Designing a minibinder against a BglG family transcription antiterminator

How does a small, very acidic protein hold on to a surface where greasy side chains lie among charged and polar ones? That is the problem posed by our site, a stretch of helices and a connecting loop on a BglG family transcription antiterminator from Gammaproteobacteria.

Here is the target: MQMITSRQNRLLRFLLPRREYTTIVTIAGYLNVSEKTIQRDLRLLEQWLGQWRINVEKRAGAGVMLSAENIADLLHLDHLLVAECEEIDGVMNNARRVKIASQLLSETPNETSISKLSERYFISGASIVNDLRVIESWLAPLGLSLIRSPSGTHIEGSEGQVRQAMALLINGIINHNEPQGVVYSRLDPGSYKALVHYFGEEEVLFVQSLLLDMENELSWSLGEPYYVNIFTHILIMMYRNTHGNALSREEDQSR

And here is the starting binder: MDDFDEEADEILDKFLEKADDYDLTSEDERKKFIRELVNVLKYLYDNGLIPLEPIDDDDDDDE

Computed backbone of the complex, before any changes:
């Protein structure tokens, strides 16, 4: 079964309750990403939605809408996607739960105990049990199990599943700890992190400075999703120039 | 609507390919690039191909 990304989840949750065509511009603005990103996501999701008997209806000039012969299929998927999001928030809303989840994921398959956790985090065993219950609910959709036995407590699952959960937890920490007063432009935290991952923080900050100067000279703010689109294009251009010199020499010689 | 979005993207992509002609680490060339980008954005706005929003004026009256 193919998994969908967090952005794709949000896209579907935006569209599923709507009963009208929505333009790509509106969707991109809501999700704070480029129109090209939304178009790519919709192409990928069209196949995935087929297993749910949901179609992507497209109408020139009006945009896209999700439809199904049985509206219950739309409501069922929406309910499942909301439930998944609520479980993630239950861990992310509590700094202690984040620390416990991170410890369990880092230490798997090694065991800990409620008494060790209670001692480490300076809280009652009952509070640890409640935290573990919430963490268990968060792990379940990821294919991970929280094993509690007289010999101890650990997370069980594949190494791939453990690493996916760690990545999700780290992304949630970044999104919940977004610094106020840092001069990030209007990039949403997900876009900022993705661009830093692919291009490097130095390059992202350079382009951020460039676009700040541009908006000051323009005396107008660039509307979304055009800000993110231009940001990304400049980064791609800078990347192509750096890798184009290296790739051009190698590709010309081999082709 | 899709046609307008596609046209704006094409114009922006074509302009951004020219960024290769600029040394963006040079202050003078960075200023030229920014000025040309502003002109392209104003053109797109004037032709209804992109929206532009006024900068909030609650902080700018003393600058």

Every structure and every effect on binding that follows is computed, not measured. Each design mutates the parent, meaning the best binder so far. The binder has 63 residues, so any higher number belongs to the target.

1. We begin with D13I/L37E. Asp13, in the binder's first helix, hydrogen-bonds to the target's His233, and Leu37, in the second, rests against Met214. With this pair, predicted binding suffers, and we keep the parent. The binder cannot be placed reliably, possibly because a carboxylate is costly to bury beside methionine, though either mutation could be responsible.

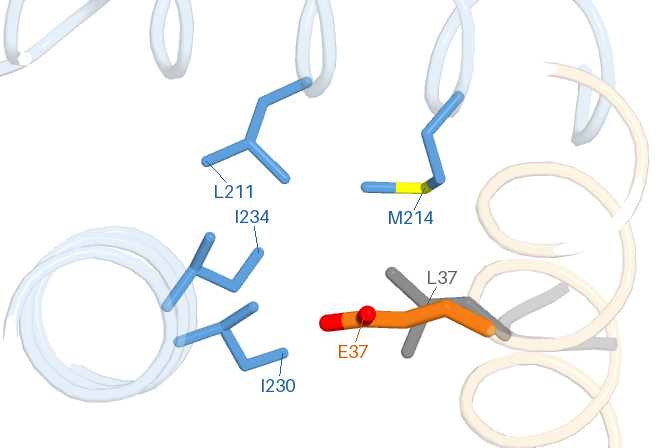
L37E overlaid on the parent's pose near target Leu211, Met214, Ile230 and Ile234, with the old side chain gray, the new one orange and target residues blue. The close-ups each come from a single predicted structure, whose polar contacts are dashed; the text counts only contacts that most of the models share.

2. In M1E/D5Y/L12A, loop residue Met1 has no lasting contact, nearby Asp5 grazes Tyr226, and Leu12 in the first helix lies against Ile230. The change seems to hurt modelled binding and is dropped. No dependable arrangement emerges; one suspicion is that alanine is too short to cover Ile230.

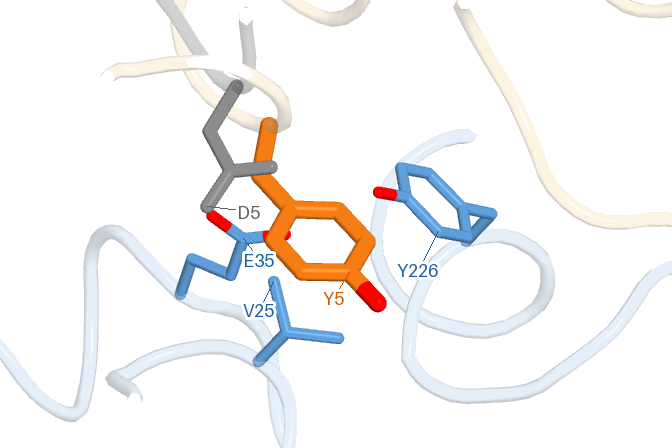
D5Y overlaid on the parent's pose, with target Val25, Glu35 and Tyr226.

3. Now take D13M/I34V/E53Y. Asp13 bonds to His233, Ile34 in the second helix touches Leu210, Asp213 and Met214, and loop residue Glu53 pairs backbone to backbone with Ser221. If these mutations were made, binding is expected to be about the same, so the parent stays. Met13 leans on His233, Val34 keeps the same partners, and Tyr53 retains the pairing while adding another bond to Ser221 and contact with Gly223. Each replacement plausibly does its predecessor's job.

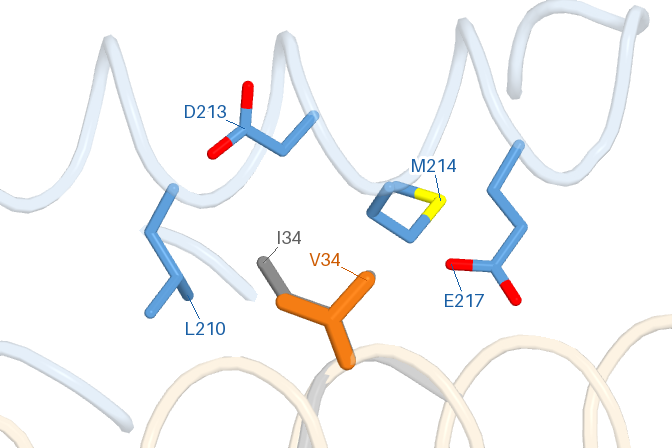
I34V in the new pose, with target Leu210, Asp213, Met214 and Glu217.

4. D20K reverses the charge of a first-helix residue that hydrogen-bonds to Asn241. Compared with the parent, it is predicted to enhance affinity, and we carry it forward. Lys20 bonds to Asn241 through its backbone and lies against Met237, which the binder's Ala19 releases. The benefit may come from lysine's longer hydrocarbon stem.

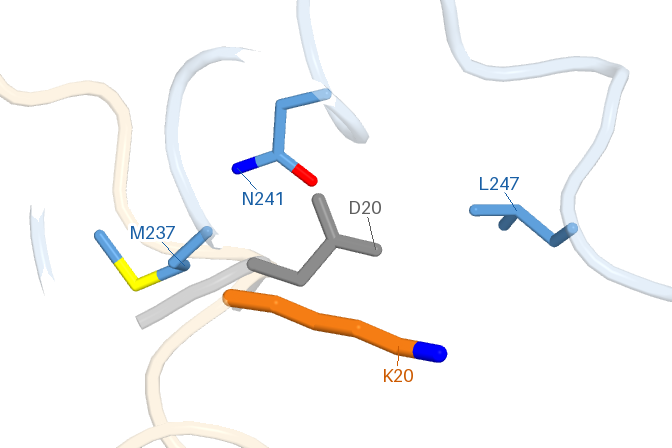
D20K in the new pose, with target Met237, Asn241 and Leu247.

5. L24D/I50R/E53Q alters the loops, where Leu24 contacts Phe206 and Met238, Ile50 contacts Tyr226, and Glu53 pairs with Ser221. Here computed binding suffers badly, and the parent stands. There is no trustworthy complex to inspect, but putting charges at two hydrophobic contacts is a likelier cause than the mild swap at 53.

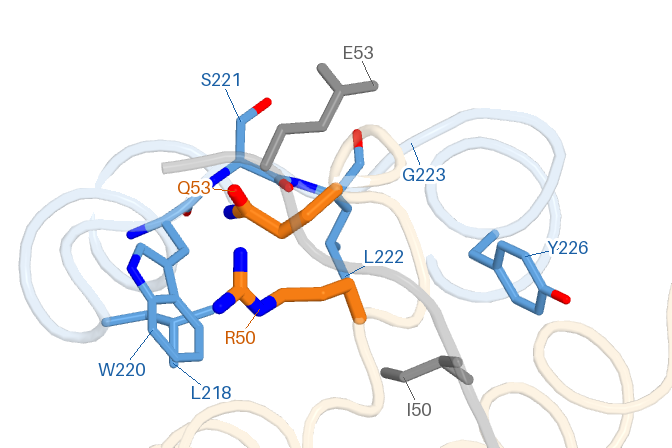
E53Q and I50R overlaid on the parent's pose, with target Trp220, Ser221, Leu222 and Tyr226.

6. I34R/P51T replaces the isoleucine lying across Leu210, Asp213 and Met214, and a loop proline touching Tyr226. The change seems to hurt in the prediction, so we leave it. The binder finds no convincing placement. Arginine might pair with Asp213, but it probably suits the greasy neighbours poorly, and losing proline may loosen the loop.

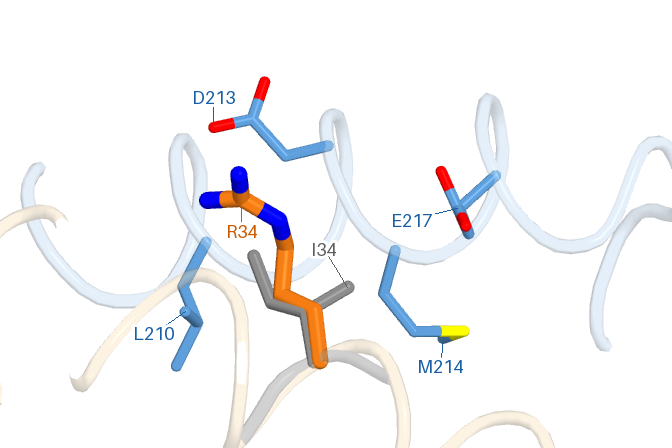
I34R overlaid on the parent's pose, with target Leu210, Asp213, Met214 and Glu217.

7. Consider D3S/Y45W/E53Q. Near the binder's N-terminus, the Asp3 backbone bonds to Tyr226; Tyr45 in the second helix brushes Trp220; and Glu53 pairs with Ser221. Were these made, modelled binding would be essentially untouched, and we retain the parent. Ser3 and Trp45 make no persistent contact, and the binder's Asp9 loses its bond to Asn229, suggesting these interactions matter little. Gln53 keeps the backbone pairing.

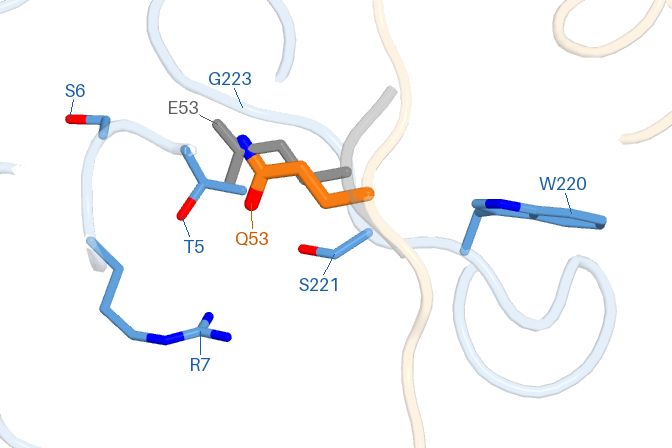
E53Q in the new pose, with target Trp220, Ser221, Gly223 and Thr5 to Arg7.

8. D9E/E17F/L41V spans both helices. Asp9 bonds to Asn229, Glu17 has no regular partner, and Leu41 presses on Met214 and Leu222. This design is predicted to enhance affinity and becomes the parent. Glu9 only skims His233, Phe17 has no stable contact, and Val41 lightly touches Met214, Leu218, Leu222 and Ile230. The binder's Leu12 now reaches His233, but the contacts do not really explain the gain.

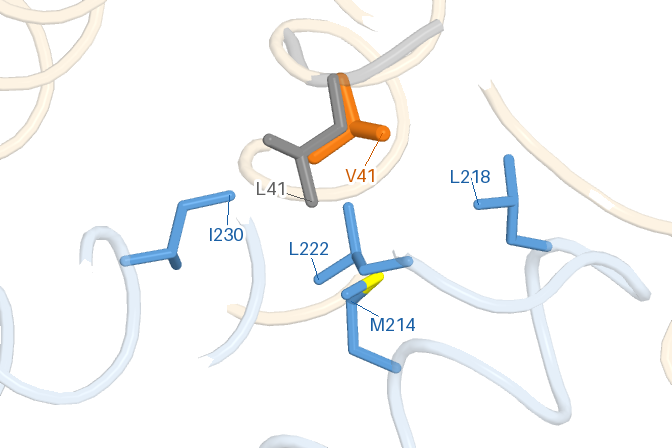
L41V in the new pose, with target Met214, Leu218, Leu222 and Ile230.

9. R30I/L37F sits in the second helix. Arg30 hydrogen-bonds to Ser209, lies along Leu210 and forms a salt bridge with Asp213, while Leu37 meets Met214. For this pair, predicted binding suffers severely, and we discard it. No credible complex forms. Isoleucine cannot supply arginine's polar interactions, and phenylalanine may crowd Met214; we cannot separate the two.

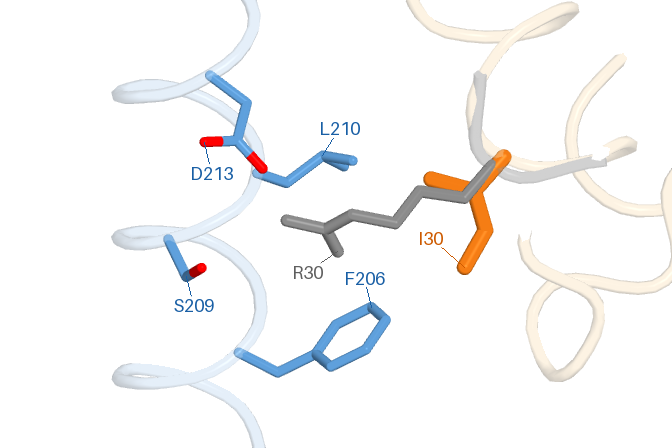
R30I overlaid on the parent's pose, with target Phe206, Ser209, Leu210 and Asp213.

10. In K42Q/E53Y, Lys42 of the second helix rests on Leu218, and Glu53 holds Ser221 through its backbone. The change seems to help computed binding, and both mutations go forward. Gln42 scarcely reaches Leu218, Tyr53 keeps the backbone pairing and covers Gly223, and the binder's Phe33 gains Ile234 as Leu12 loses His233. Glycine leaves room for a ring, but E53Y brought no net gain in design 3, so its companions or background probably matter.

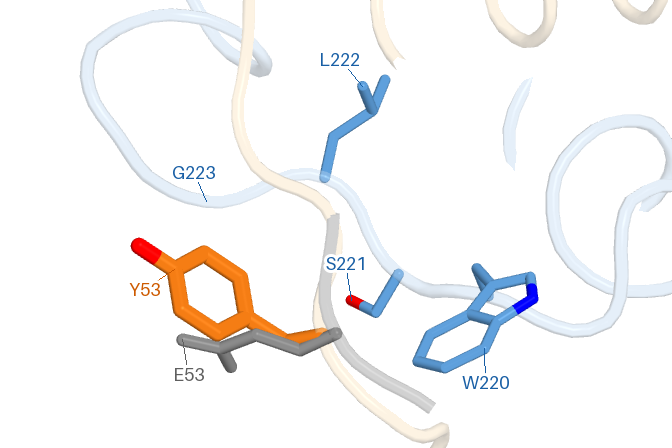
E53Y with target Trp220, Ser221, Leu222 and Gly223.

11. F4L/L52P changes two loop residues: Phe4 contacts Tyr226 and Asn229, and Leu52 nestles among Leu218, Trp220 and Leu222. If these were made, we would expect binding to be compromised, so the parent remains. Leu4 keeps both partners, but Pro52 merely brushes Ser221. The binder shifts, gaining some contacts and losing others, including Pro54 on Trp220. Vacating leucine's hydrophobic niche looks like the main cost.

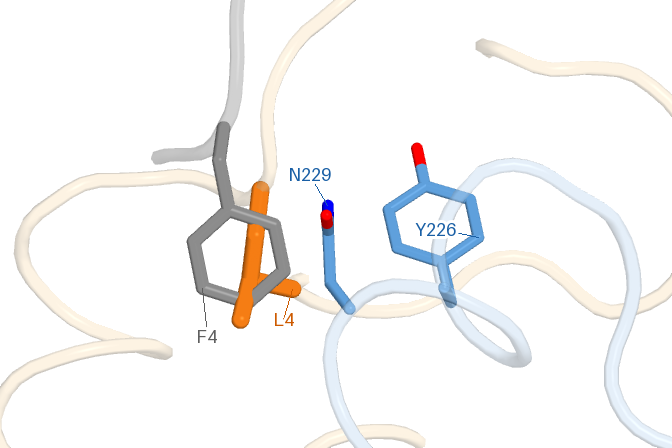
F4L in the new pose, with target Tyr226 and Asn229.

12. L37Y/V38Y enlarges second-helix neighbours that both touch Met214, with Val38 also meeting Glu217 and Leu218. Against the parent, it is predicted to reduce affinity sharply and is set aside. The binder sits differently, with Tyr37 against Leu222, Tyr226 and Ile230, and Tyr38 spreading from Met214 to Leu222. They even hydrogen-bond to the Tyr226 backbone and Glu215, respectively. The rings probably cannot fit the original arrangement, and their new contacts do not appear to compensate.

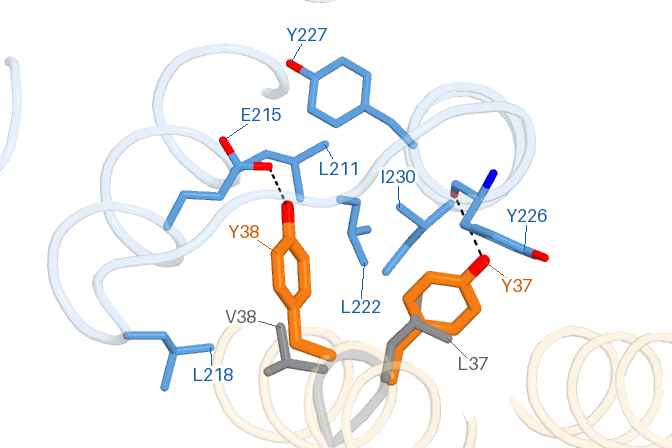
V38Y and L37Y in the new pose, with target Glu215, Leu218, Leu222, Tyr226 and Ile230.

13. D13M/I50V/P51K revisits Asp13, bonded to His233, and Ile50 and Pro51, both on Tyr226. With these mutations, predicted binding improves, giving a new parent. Met13 lies against His233, which the binder's Glu9 and Leu12 now also engage. Val50 and Lys51 stay on Tyr226, and Lys51 pairs its backbone with Gly223. Proline lacks an amide hydrogen, so replacing it may enable that bond, although threonine here did not rescue design 6.

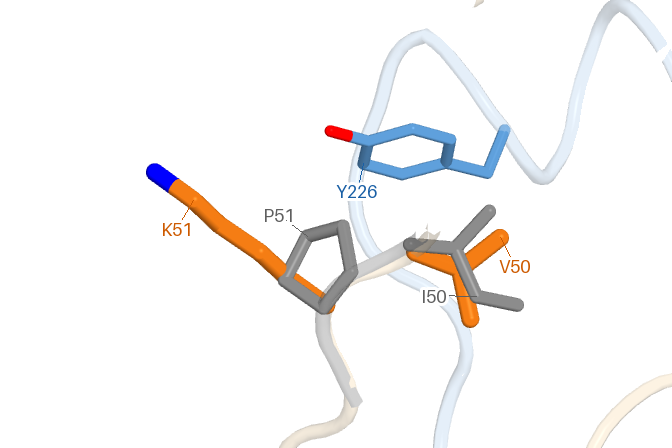
P51K and I50V in the new pose, with target Tyr226.

14. P54G/D61I/D62N lies in the binder's tail, where Pro54 sits on Trp220 and neither aspartate has a lasting partner. The change seems to hurt modelled binding and is not kept. None of the new residues holds the target, and as the binder shifts, Ile55 leaves Trp220 and Lys20 loses its bond to Asn241. Glycine may make this stretch too flexible.

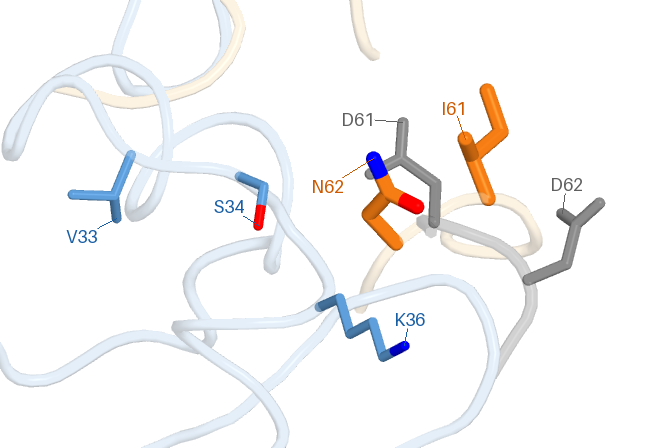
D61I and D62N with target Val33, Ser34 and Lys36.

15. In F4W/K20E, Phe4 contacts Tyr226 and Asn229, while Lys20 bonds to Asn241 through its backbone and lies against Arg249. If both were made, binding is predicted to improve, and we adopt them. The binder shifts, and Trp4 additionally reaches Ile230. Glu20 keeps the backbone bond, touches Met237 and Asn241, and forms a salt bridge with Arg163; the binder's Asp21 forms another with Arg249. Glutamate, like lysine, is longer than the original aspartate, and its charge may suit these arginines better, though tryptophan could share the credit.

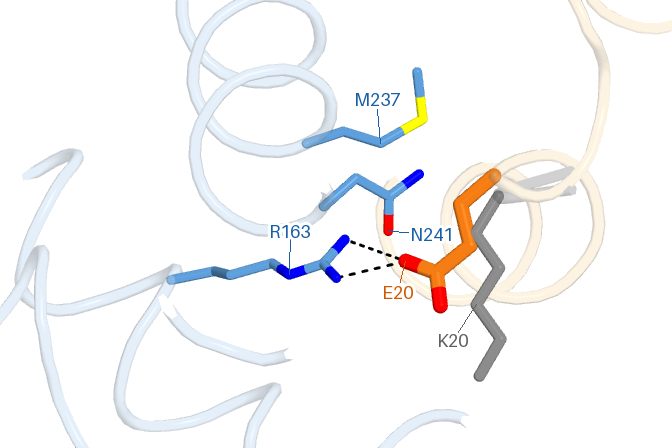
K20E in the new pose, with target Arg163, Met237 and Asn241.

Design 15 is the best overall, with a confidently modelled interface and far better predicted binding than the start. It carries F4W/D9E/D13M/E17F/D20E/L41V/K42Q/I50V/P51K/E53Y, and its Phe17 now lies against the target's Glu159, Gly160 and Arg163.

Its sequence is: MDDWDEEAEEILMKFLFKAEDYDLTSEDERKKFIRELVNVVQYLYDNGLVKLYPIDDDDDDDE

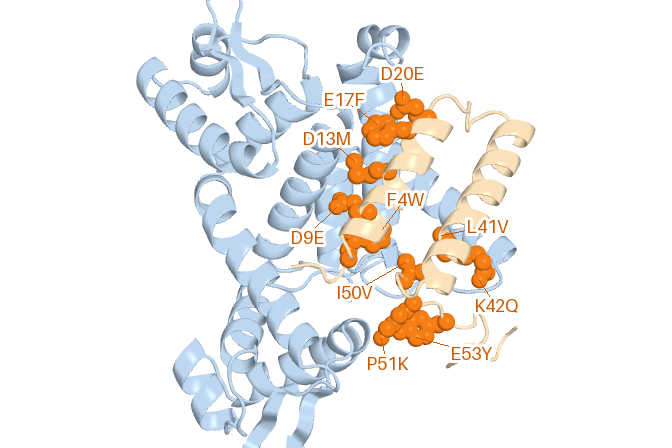
The whole final complex, with the target pale blue, the binder pale orange and side chains that differ from the start as orange spheres.

So what does this target want? The predictions favor a hydrophobic binder face: Leu12, Met13 and Leu16 around the target's His233, Leu24 on Phe206, and modest aliphatic side chains at 34, 37, 38 and 41 around Met214. At the edges, they favor an aromatic at 4, arginine at 30 facing Asp213, and a longer side chain than aspartate at 20, with glutamate reaching Arg163. In the tail, they favor backbone pairing from 51 and 53 to Gly223 and Ser221, with Leu52 and Pro54 on Trp220.

Most mutations came in groups, so the warnings are inferences: avoid charges at binder positions 24, 34, 37 and 50, aromatic rings at 37 and 38, alanine at 12, loss of Arg30, proline at 52 and glycine at 54.